Side-chain swaps in a minibinder against dCTP deaminase

The target was dCTP deaminase from Chloroflexota, an enzyme of nucleotide metabolism. Its site for the binder consisted mostly of strands and loops, where nonpolar side chains lay among charged and polar ones.

Target sequence, which may be one domain of the protein: MILSDNDLRESLKSQHIKVDPLPDLNSQLGPASLDFRLGHELRVFDYGRRGYIDTREEVPEDLFRTINIQDNEPFVIQPGELVLANTFESLEIPPDLLARLDGRSSLGRLGIIVHGTAGLFHPGWRGKPTLELANLGRMAVALYPMMKICTFTFHKLTDSSSRPYGDTINPKYMNQKTPAPSKLWAEFSQENP

Starting minibinder, 63 residues long: MSRRDRRRIYDSFEFVYRWMVRQGKEVTPETLLRQFRRQVNKFYLVSDRYLLRQARRVLRDLQ

Modelled complex:
């Protein structure tokens, strides 16, 4: 079951769904969805370090640069650029819900995607959602902090998960406060005989 | 540097210039380059010398 706007109002009021800061319902609440805003912190690849990523190697921290953009100051994302960002809001998902992140059609029509494959947020997940901003178009696009950047829908499970996200052996992306780089390499390290 | 990259640098400077004017900021080649470096990451490795030359060109064209 997808939560309606009235269900979302109730869930936010009761803190069953925890969003910090609390959304402005006049601007961020849709008919069955909740818009989140672009944060101020970006992680960009330092193209001068090297031109490749080996998925079996730990990604060096110095492969990234952190950029903090100010209010009313845009980040201009170029064609072919991939940038990690987060939402301004943090989110905590209860055990009986899962959340799905979608891009906004207005941004998609400009060639901007906001996630590659990270659209599913499991029960028990918490943190600031990480966005994978990419410009698939042919024109540079200016993105501003605090603009509505993505949309969440919330889905009630028919039965609570027996394995909420925090209960997995290695929850790679729990409690994110900054845009988080890939931890794919950890899957190969744990698989050593 | 590719012809496409040169075009994108120019267009990005034009955007930054227009943005600075709308903000009421003073625009010189040096302030325009400084703001470009804050808003545009892709051309991080391009030298300040080259970029400053492009900033001057954009200002000549748009002022």
């Amino acid at each position: 079951m997808i939560l309606s706007d009235n269900d979302l109002r109730e869930s936010l009021k009761s803190q069953h769904i925890k969003v910090d800061p609390l959304p402005d319902l006049n601007s961020q609440l849709g008919p069955a969805s909740l818009d989140f805003r672009l944060g101020h912190e970006l992680r960009v690849f330092d193209y001068g370090r090297r031109g490749y990523i080996d998925t079996r190697e730990e990604v060096p921290e110095d492969l990234f640069r952190t950029i903090n953009i100010q209010d009313n100051e845009p980040f201009v994302i170029q064609p072919g650029e991939l940038v990690l960002a987060n939402t301004f809001e943090s989110l905590e998902i209860p055990p009986d819900l899962l959340a799905r992140l979608d891009g906004r059609s207005s941004l998609g029509r400009l060639g901007i995607i906001v996630h590659g494959t990270a659209g599913l947020f499991h029960p028990g997940w918490r943190g600031k959602p990480t966005l994978e901003l990419a410009n698939l178009g042919r024109m540079a696009v200016a993105l501003y902090p605090m603009m509505k950047i993505c949309t969440f829908t919330f889905h009630k499970l028919t039965d609570s998960s027996s394995r909420p996200y925090g209960d997995t052996i290695n929850p790679k992306y729990m409690n994110q406060k900054t845009p988080a780089p890939s931890k794919l390499w950890a899957e190969f390290s744990q698989e050593n005989p | 540097m590719s012809r496409r990259d040169r075009r994108r640098i120019y267009d990005s400077f034009e955007f930054v210039y227009r943005w600075m004017v709308r903000q009421g900021k003073e625009v010189t080649p040096e302030t325009l380059l400084r703001q470009f470096r804050r808003q545009v990451n892709k051309f991080y490795l391009v030298s300040d010398r080259y970029l400053l030359r492009q900033a001057r060109r954009v200002l000549r064209d748009l002022q």

All structures, and the effects of all swaps, came from computational prediction and were not measured. Each mutant was built on the baseline, meaning the best design so far, and compared with it.

At the start, the binder's first helix laid R8 against target P79, F15 against target P74, V76 and A142, and W19 against target N72, E73 and P74, while its S12 hydrogen-bonded to target Q78. The second helix met the target through Q35, R38 and Q39, and the following loop through V40 to L45.

The first mutant, R38Y, underperformed the start by a wide margin in silico. Binder R38 had formed a salt bridge with target E73, and with tyrosine there the binder could not be placed reliably. A neutral ring cannot balance a carboxylate's charge, so losing the ion pair was the likely cause.

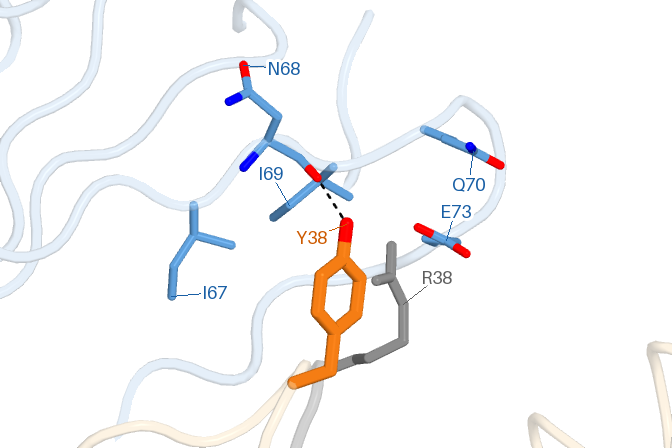
R38Y near target Q70 and E73, with the old side chain in gray, the new one in orange and target residues in blue. Throughout, dashed lines are the polar contacts of just the one model drawn; the text goes by what most predictions agree on, which may be fewer bonds.

Q35E/K42I was expected to be a weaker binder than the start. Binder Q35 had hydrogen-bonded to target E73, while binder K42 had rested on target Q78 and bonded to the backbone of P79. The mutant gave no dependable model of the complex. Repulsion between the glutamates, loss of the lysine's bond, or both could have been responsible.

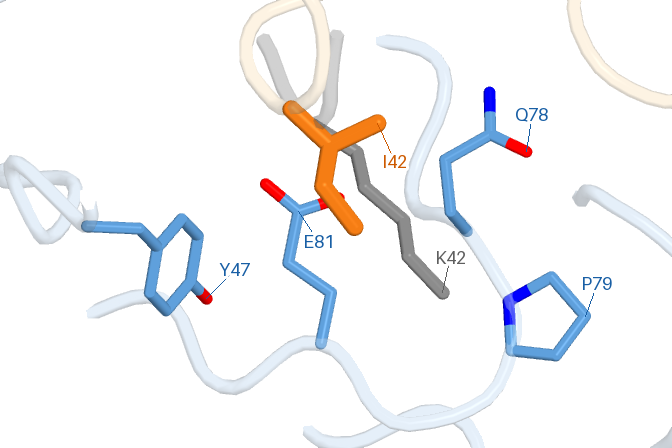
K42I with target Y47, Q78, P79 and E81.

F15A was predicted to diminish binding. The binder's phenyl ring had covered target P74, V76 and A142, and without it the binding mode became uncertain. Alanine's methyl group was probably too small to bury this nonpolar patch.

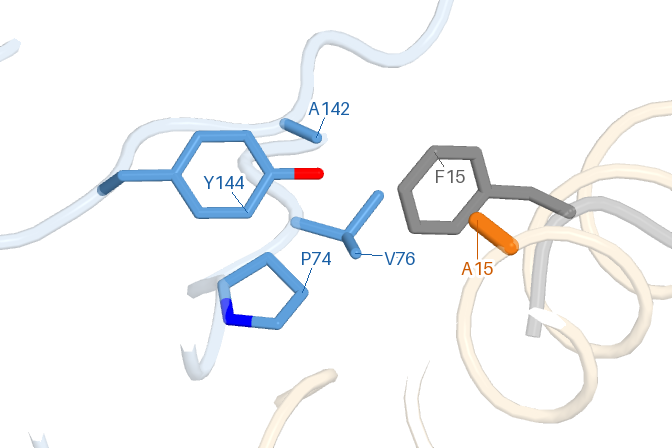
F15A with target P74, V76, A142 and Y144.

R8E left predicted binding about the same and was not kept. Glutamate lay against target P79 as arginine had, suggesting that this contact did not need a positive charge. Elsewhere, binder Y44 gained hydrogen bonds to target D46 and the backbone of Y47 and G48, to no net benefit.

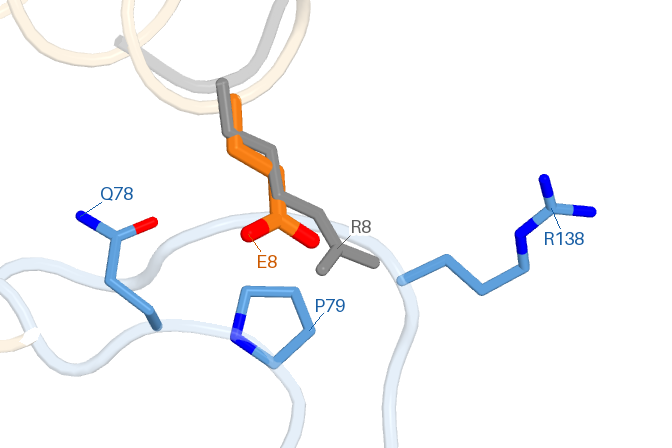
R8E with target Q78, P79 and R138.

With Y44L, the design performed on a par with the start in silico, so the baseline stayed. This binder loop position traded tyrosine's contact with target R65 for leucine's with target D46. The aromatic ring appeared dispensable here.

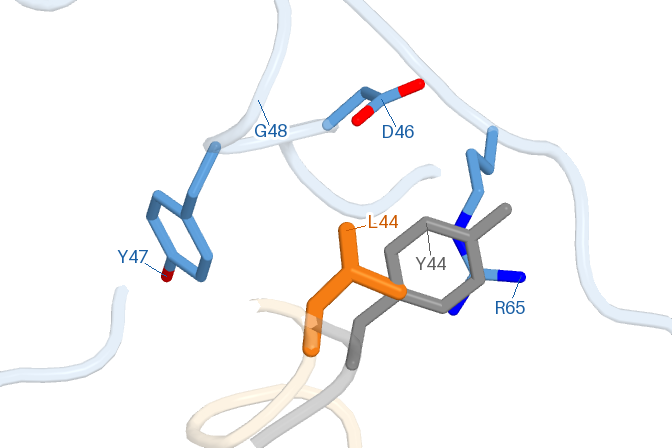
Y44L with target D46, Y47, G48 and R65.

R4E/N41H far outperformed the start in silico and became the baseline. Binder position 4, in the first helix, had no lasting target contact before or after. In the loop, N41 had touched target V44 and F75 and hydrogen-bonded to target R65, whereas H41 sat against target I67 and F75. Binder Y44 gained a hydrogen bond to target D46, although binder W19 and Q35 lost theirs, and V40 lost contact with target Q78.

Histidine's flat ring may suit the nonpolar surface of I67 and F75 better than a small amide does. Neither swap was tested alone, however, and R4E could have acted through overall charge or helix stability. Both were carried forward.

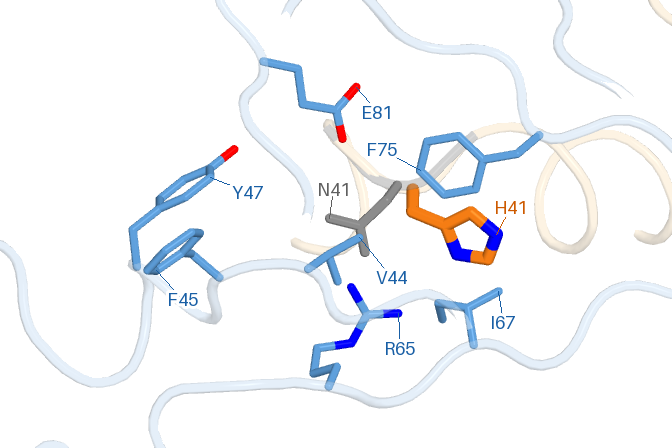
N41H with nearby target residues, including V44, R65, I67 and F75.

Against this baseline, R38Q/Y44F was expected to be a weaker binder. The salt bridge from binder position 38 to target E73 gave way to a glancing contact with E73 and P74. Binder F44 still lay against target D46 and R65, but lacked tyrosine's hydrogen bonds to D46 and the G48 backbone. Either loss could have mattered, though R38Y had already pointed to the salt bridge.

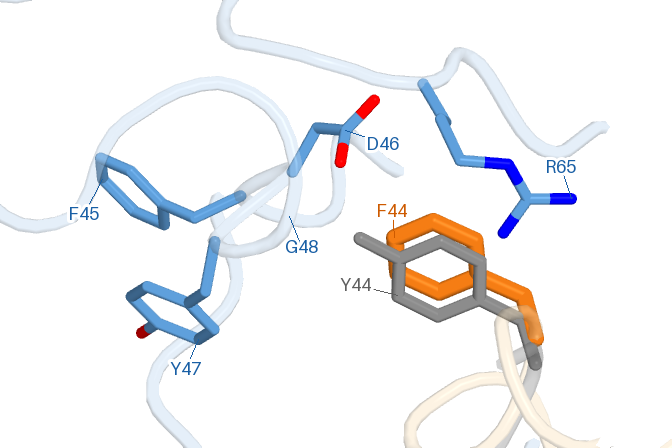
Y44F with target F45, D46, Y47, G48 and R65.

Y44Q made no appreciable difference to predicted binding and was set aside. Glutamine stayed against target D46 and replaced tyrosine's hydrogen bonds with others, to target R65 and the F45 backbone. One polar arrangement seemed to serve as well as another, and contacts gained by binder Q35, V40 and H41 brought no evident advantage.

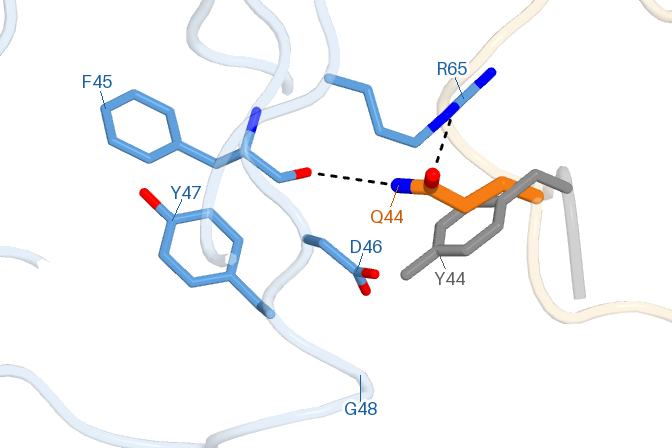
Y44Q with target F45, D46, Y47, G48 and R65.

Q35L/Q39K was predicted to diminish binding sharply. In the baseline, binder Q35 only grazed target E73, while Q39 rested on target P74 and shared a backbone hydrogen bond with target V76. No trustworthy placement emerged for the mutant. The closer involvement of Q39 made its replacement the likelier cause, but the two effects were not separated.

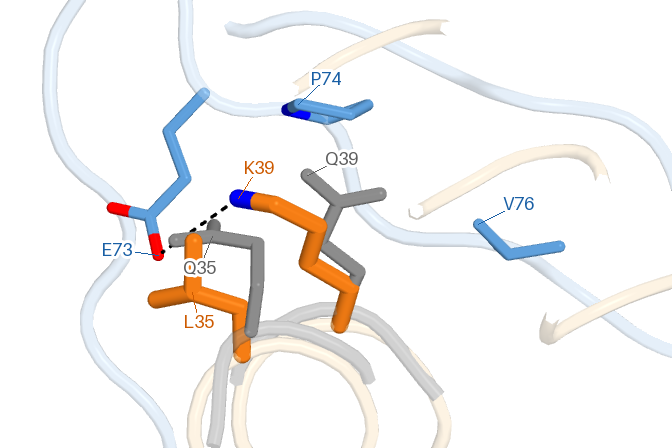
Q39K and Q35L with target E73, P74 and V76.

W19Y/Q39I underperformed the baseline heavily in silico. Binder W19 had lain against target E73 and P74, and Y19 kept P74 while bonding to the target's N72 backbone. Binder I39 preserved glutamine's contacts and added packing against target E73 and V76. These contacts did not explain so large a drop. Tyrosine's smaller ring or the poor fit of a beta-branched isoleucine in a helix may have contributed.

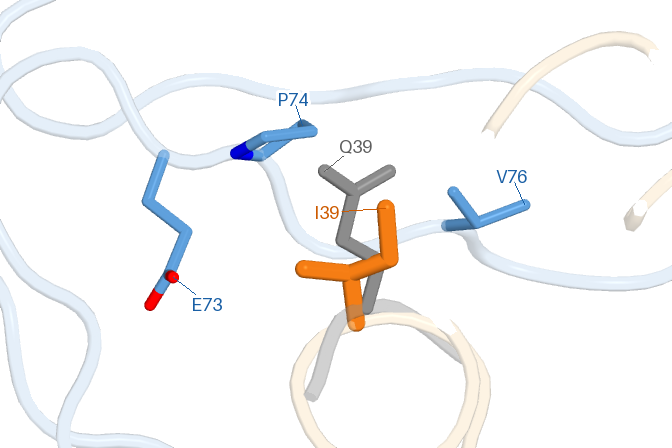
Q39I with target E73, P74 and V76.

For Q39W/Y44H, the prediction was weaker binding. Binder W39 kept the contacts with target P74 and V76 and added packing and a hydrogen bond with E73, but binder W19 lost its hold on P74. Binder H44 retained target D46 and R65 without the bond to the G48 backbone. The bulky new tryptophan may have crowded W19, though the histidine could also have played a part.

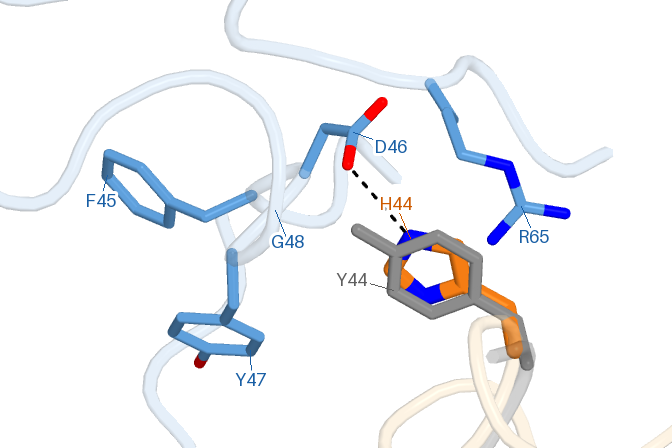
Y44H with target F45, D46, Y47, G48 and R65.

V40T was expected to be a much weaker binder. Valine in the binder's loop had packed against target V76, while threonine hydrogen-bonded to target Q78 instead. The two side chains are close in shape, with a hydroxyl replacing a methyl, so the result suggested that nonpolar contact was worth more here than the new bond.

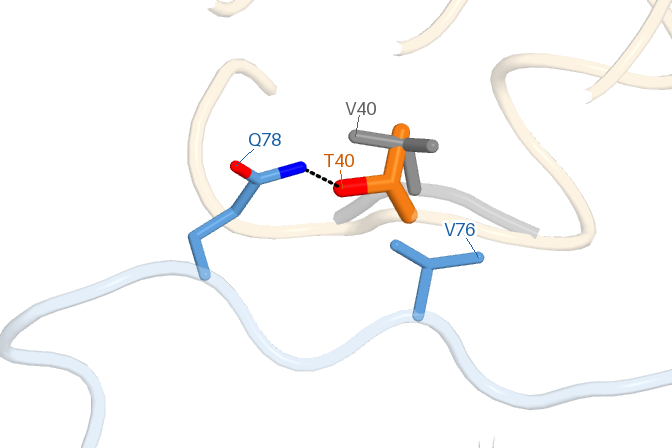
V40T with target V76 and Q78.

E26K roughly matched the baseline in silico and was not retained. Neither side chain at this binder loop position made persistent contact with the target, which probably explained why reversing the charge mattered so little.

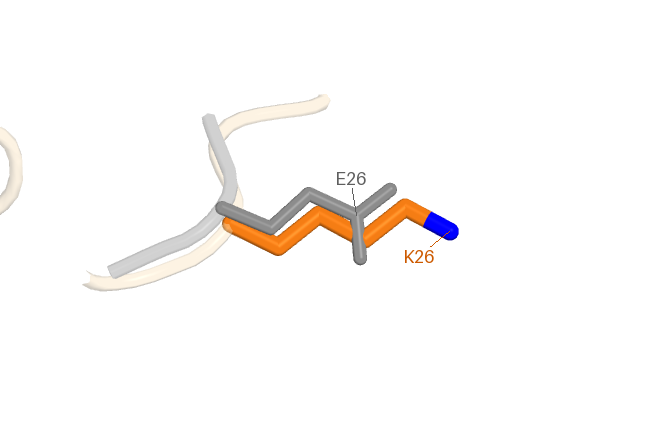
E26K, with no target residue close enough to be drawn.

With W19A/Y44R, predicted binding fell steeply. The swaps removed the binder's indole ring from target E73 and P74 and its tyrosine from target D46, G48 and R65, and the complex could no longer be modelled with confidence. Position 44 had tolerated leucine and glutamine, which cast suspicion on W19A, but an arginine beside target R65 might also have been repelled.

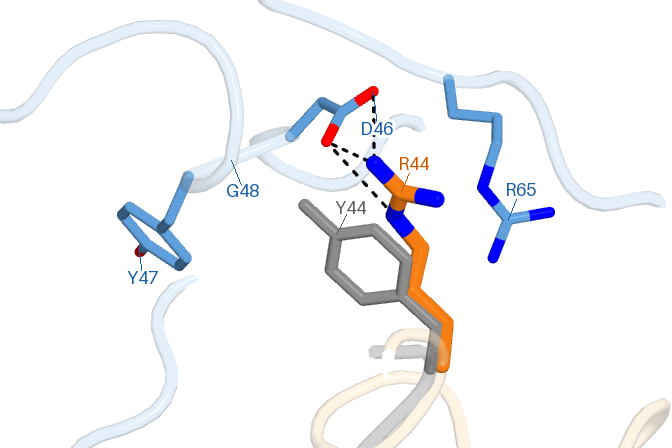
Y44R with target D46, Y47, G48 and R65.

R8L was predicted to boost binding and joined the baseline. Binder R8 had by then both touched target P79 and hydrogen-bonded to its backbone, and leucine kept only the packing. Elsewhere, binder V40 regained target Q78, K42 reached target E81, and Y44 bonded to the target's Y47 backbone. Since glutamate at position 8 had been about equal to arginine in the starting design, a nonpolar side chain plausibly suited the proline ring better than either charge.

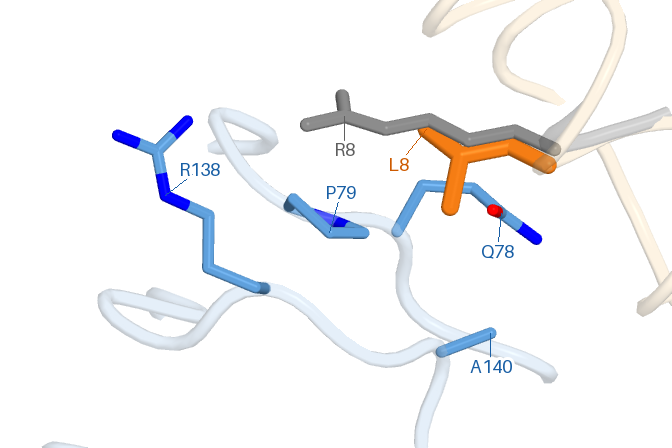
R8L with target Q78, P79, R138 and A140.

R22K was expected to bind about as well as this baseline and was not adopted. The swap conserved a positive charge in the binder's first helix, at a position where neither residue engaged the target consistently.

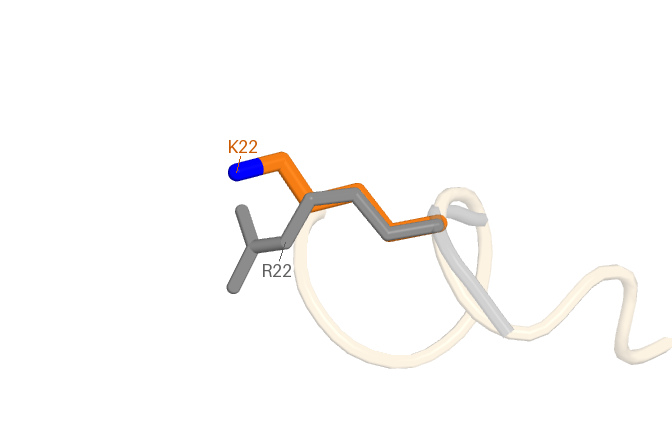
R22K, with no target residue near enough to be shown.

The best design overall was R4E/R8L/N41H, which far outperformed the start in silico and had a confidently predicted interface.

Final sequence: MSREDRRLIYDSFEFVYRWMVRQGKEVTPETLLRQFRRQVHKFYLVSDRYLLRQARRVLRDLQ

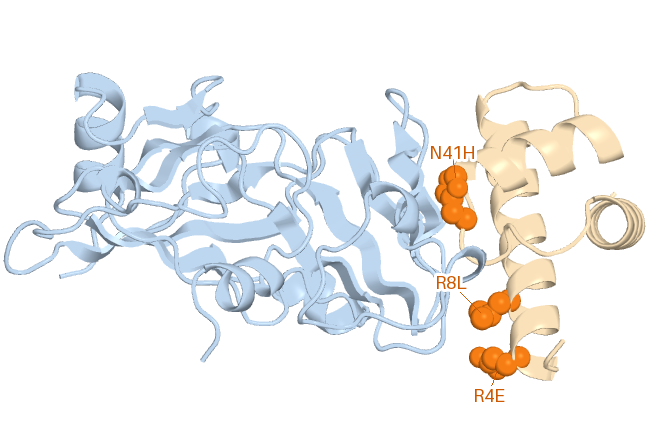
The final complex, with the target in pale blue, the binder in pale orange and the side chains changed by R4E/R8L/N41H as orange spheres.

Against this target, the predictions favored nonpolar cover for its exposed prolines and valine: binder F15 over target P74, V76 and A142, binder V40 against target V76, and binder L8 against target P79. They also favored binder H41 against target I67 and F75, at least together with E4, and binder R38 paired with target E73. Binder W19 and Q39, beside target P74, and K42, beside target Q78, seemed best retained, although each was changed only in double mutants. The hydrogen bond from binder S12 to target Q78 went untested.

Binder position 44 accepted leucine or glutamine in place of tyrosine, and positions 22 and 26 accepted lysine. The changes to avoid, by these predictions, were shrinking the first helix's aromatic contacts, removing the positive charge at position 38 and making position 40 polar, even in exchange for a hydrogen bond.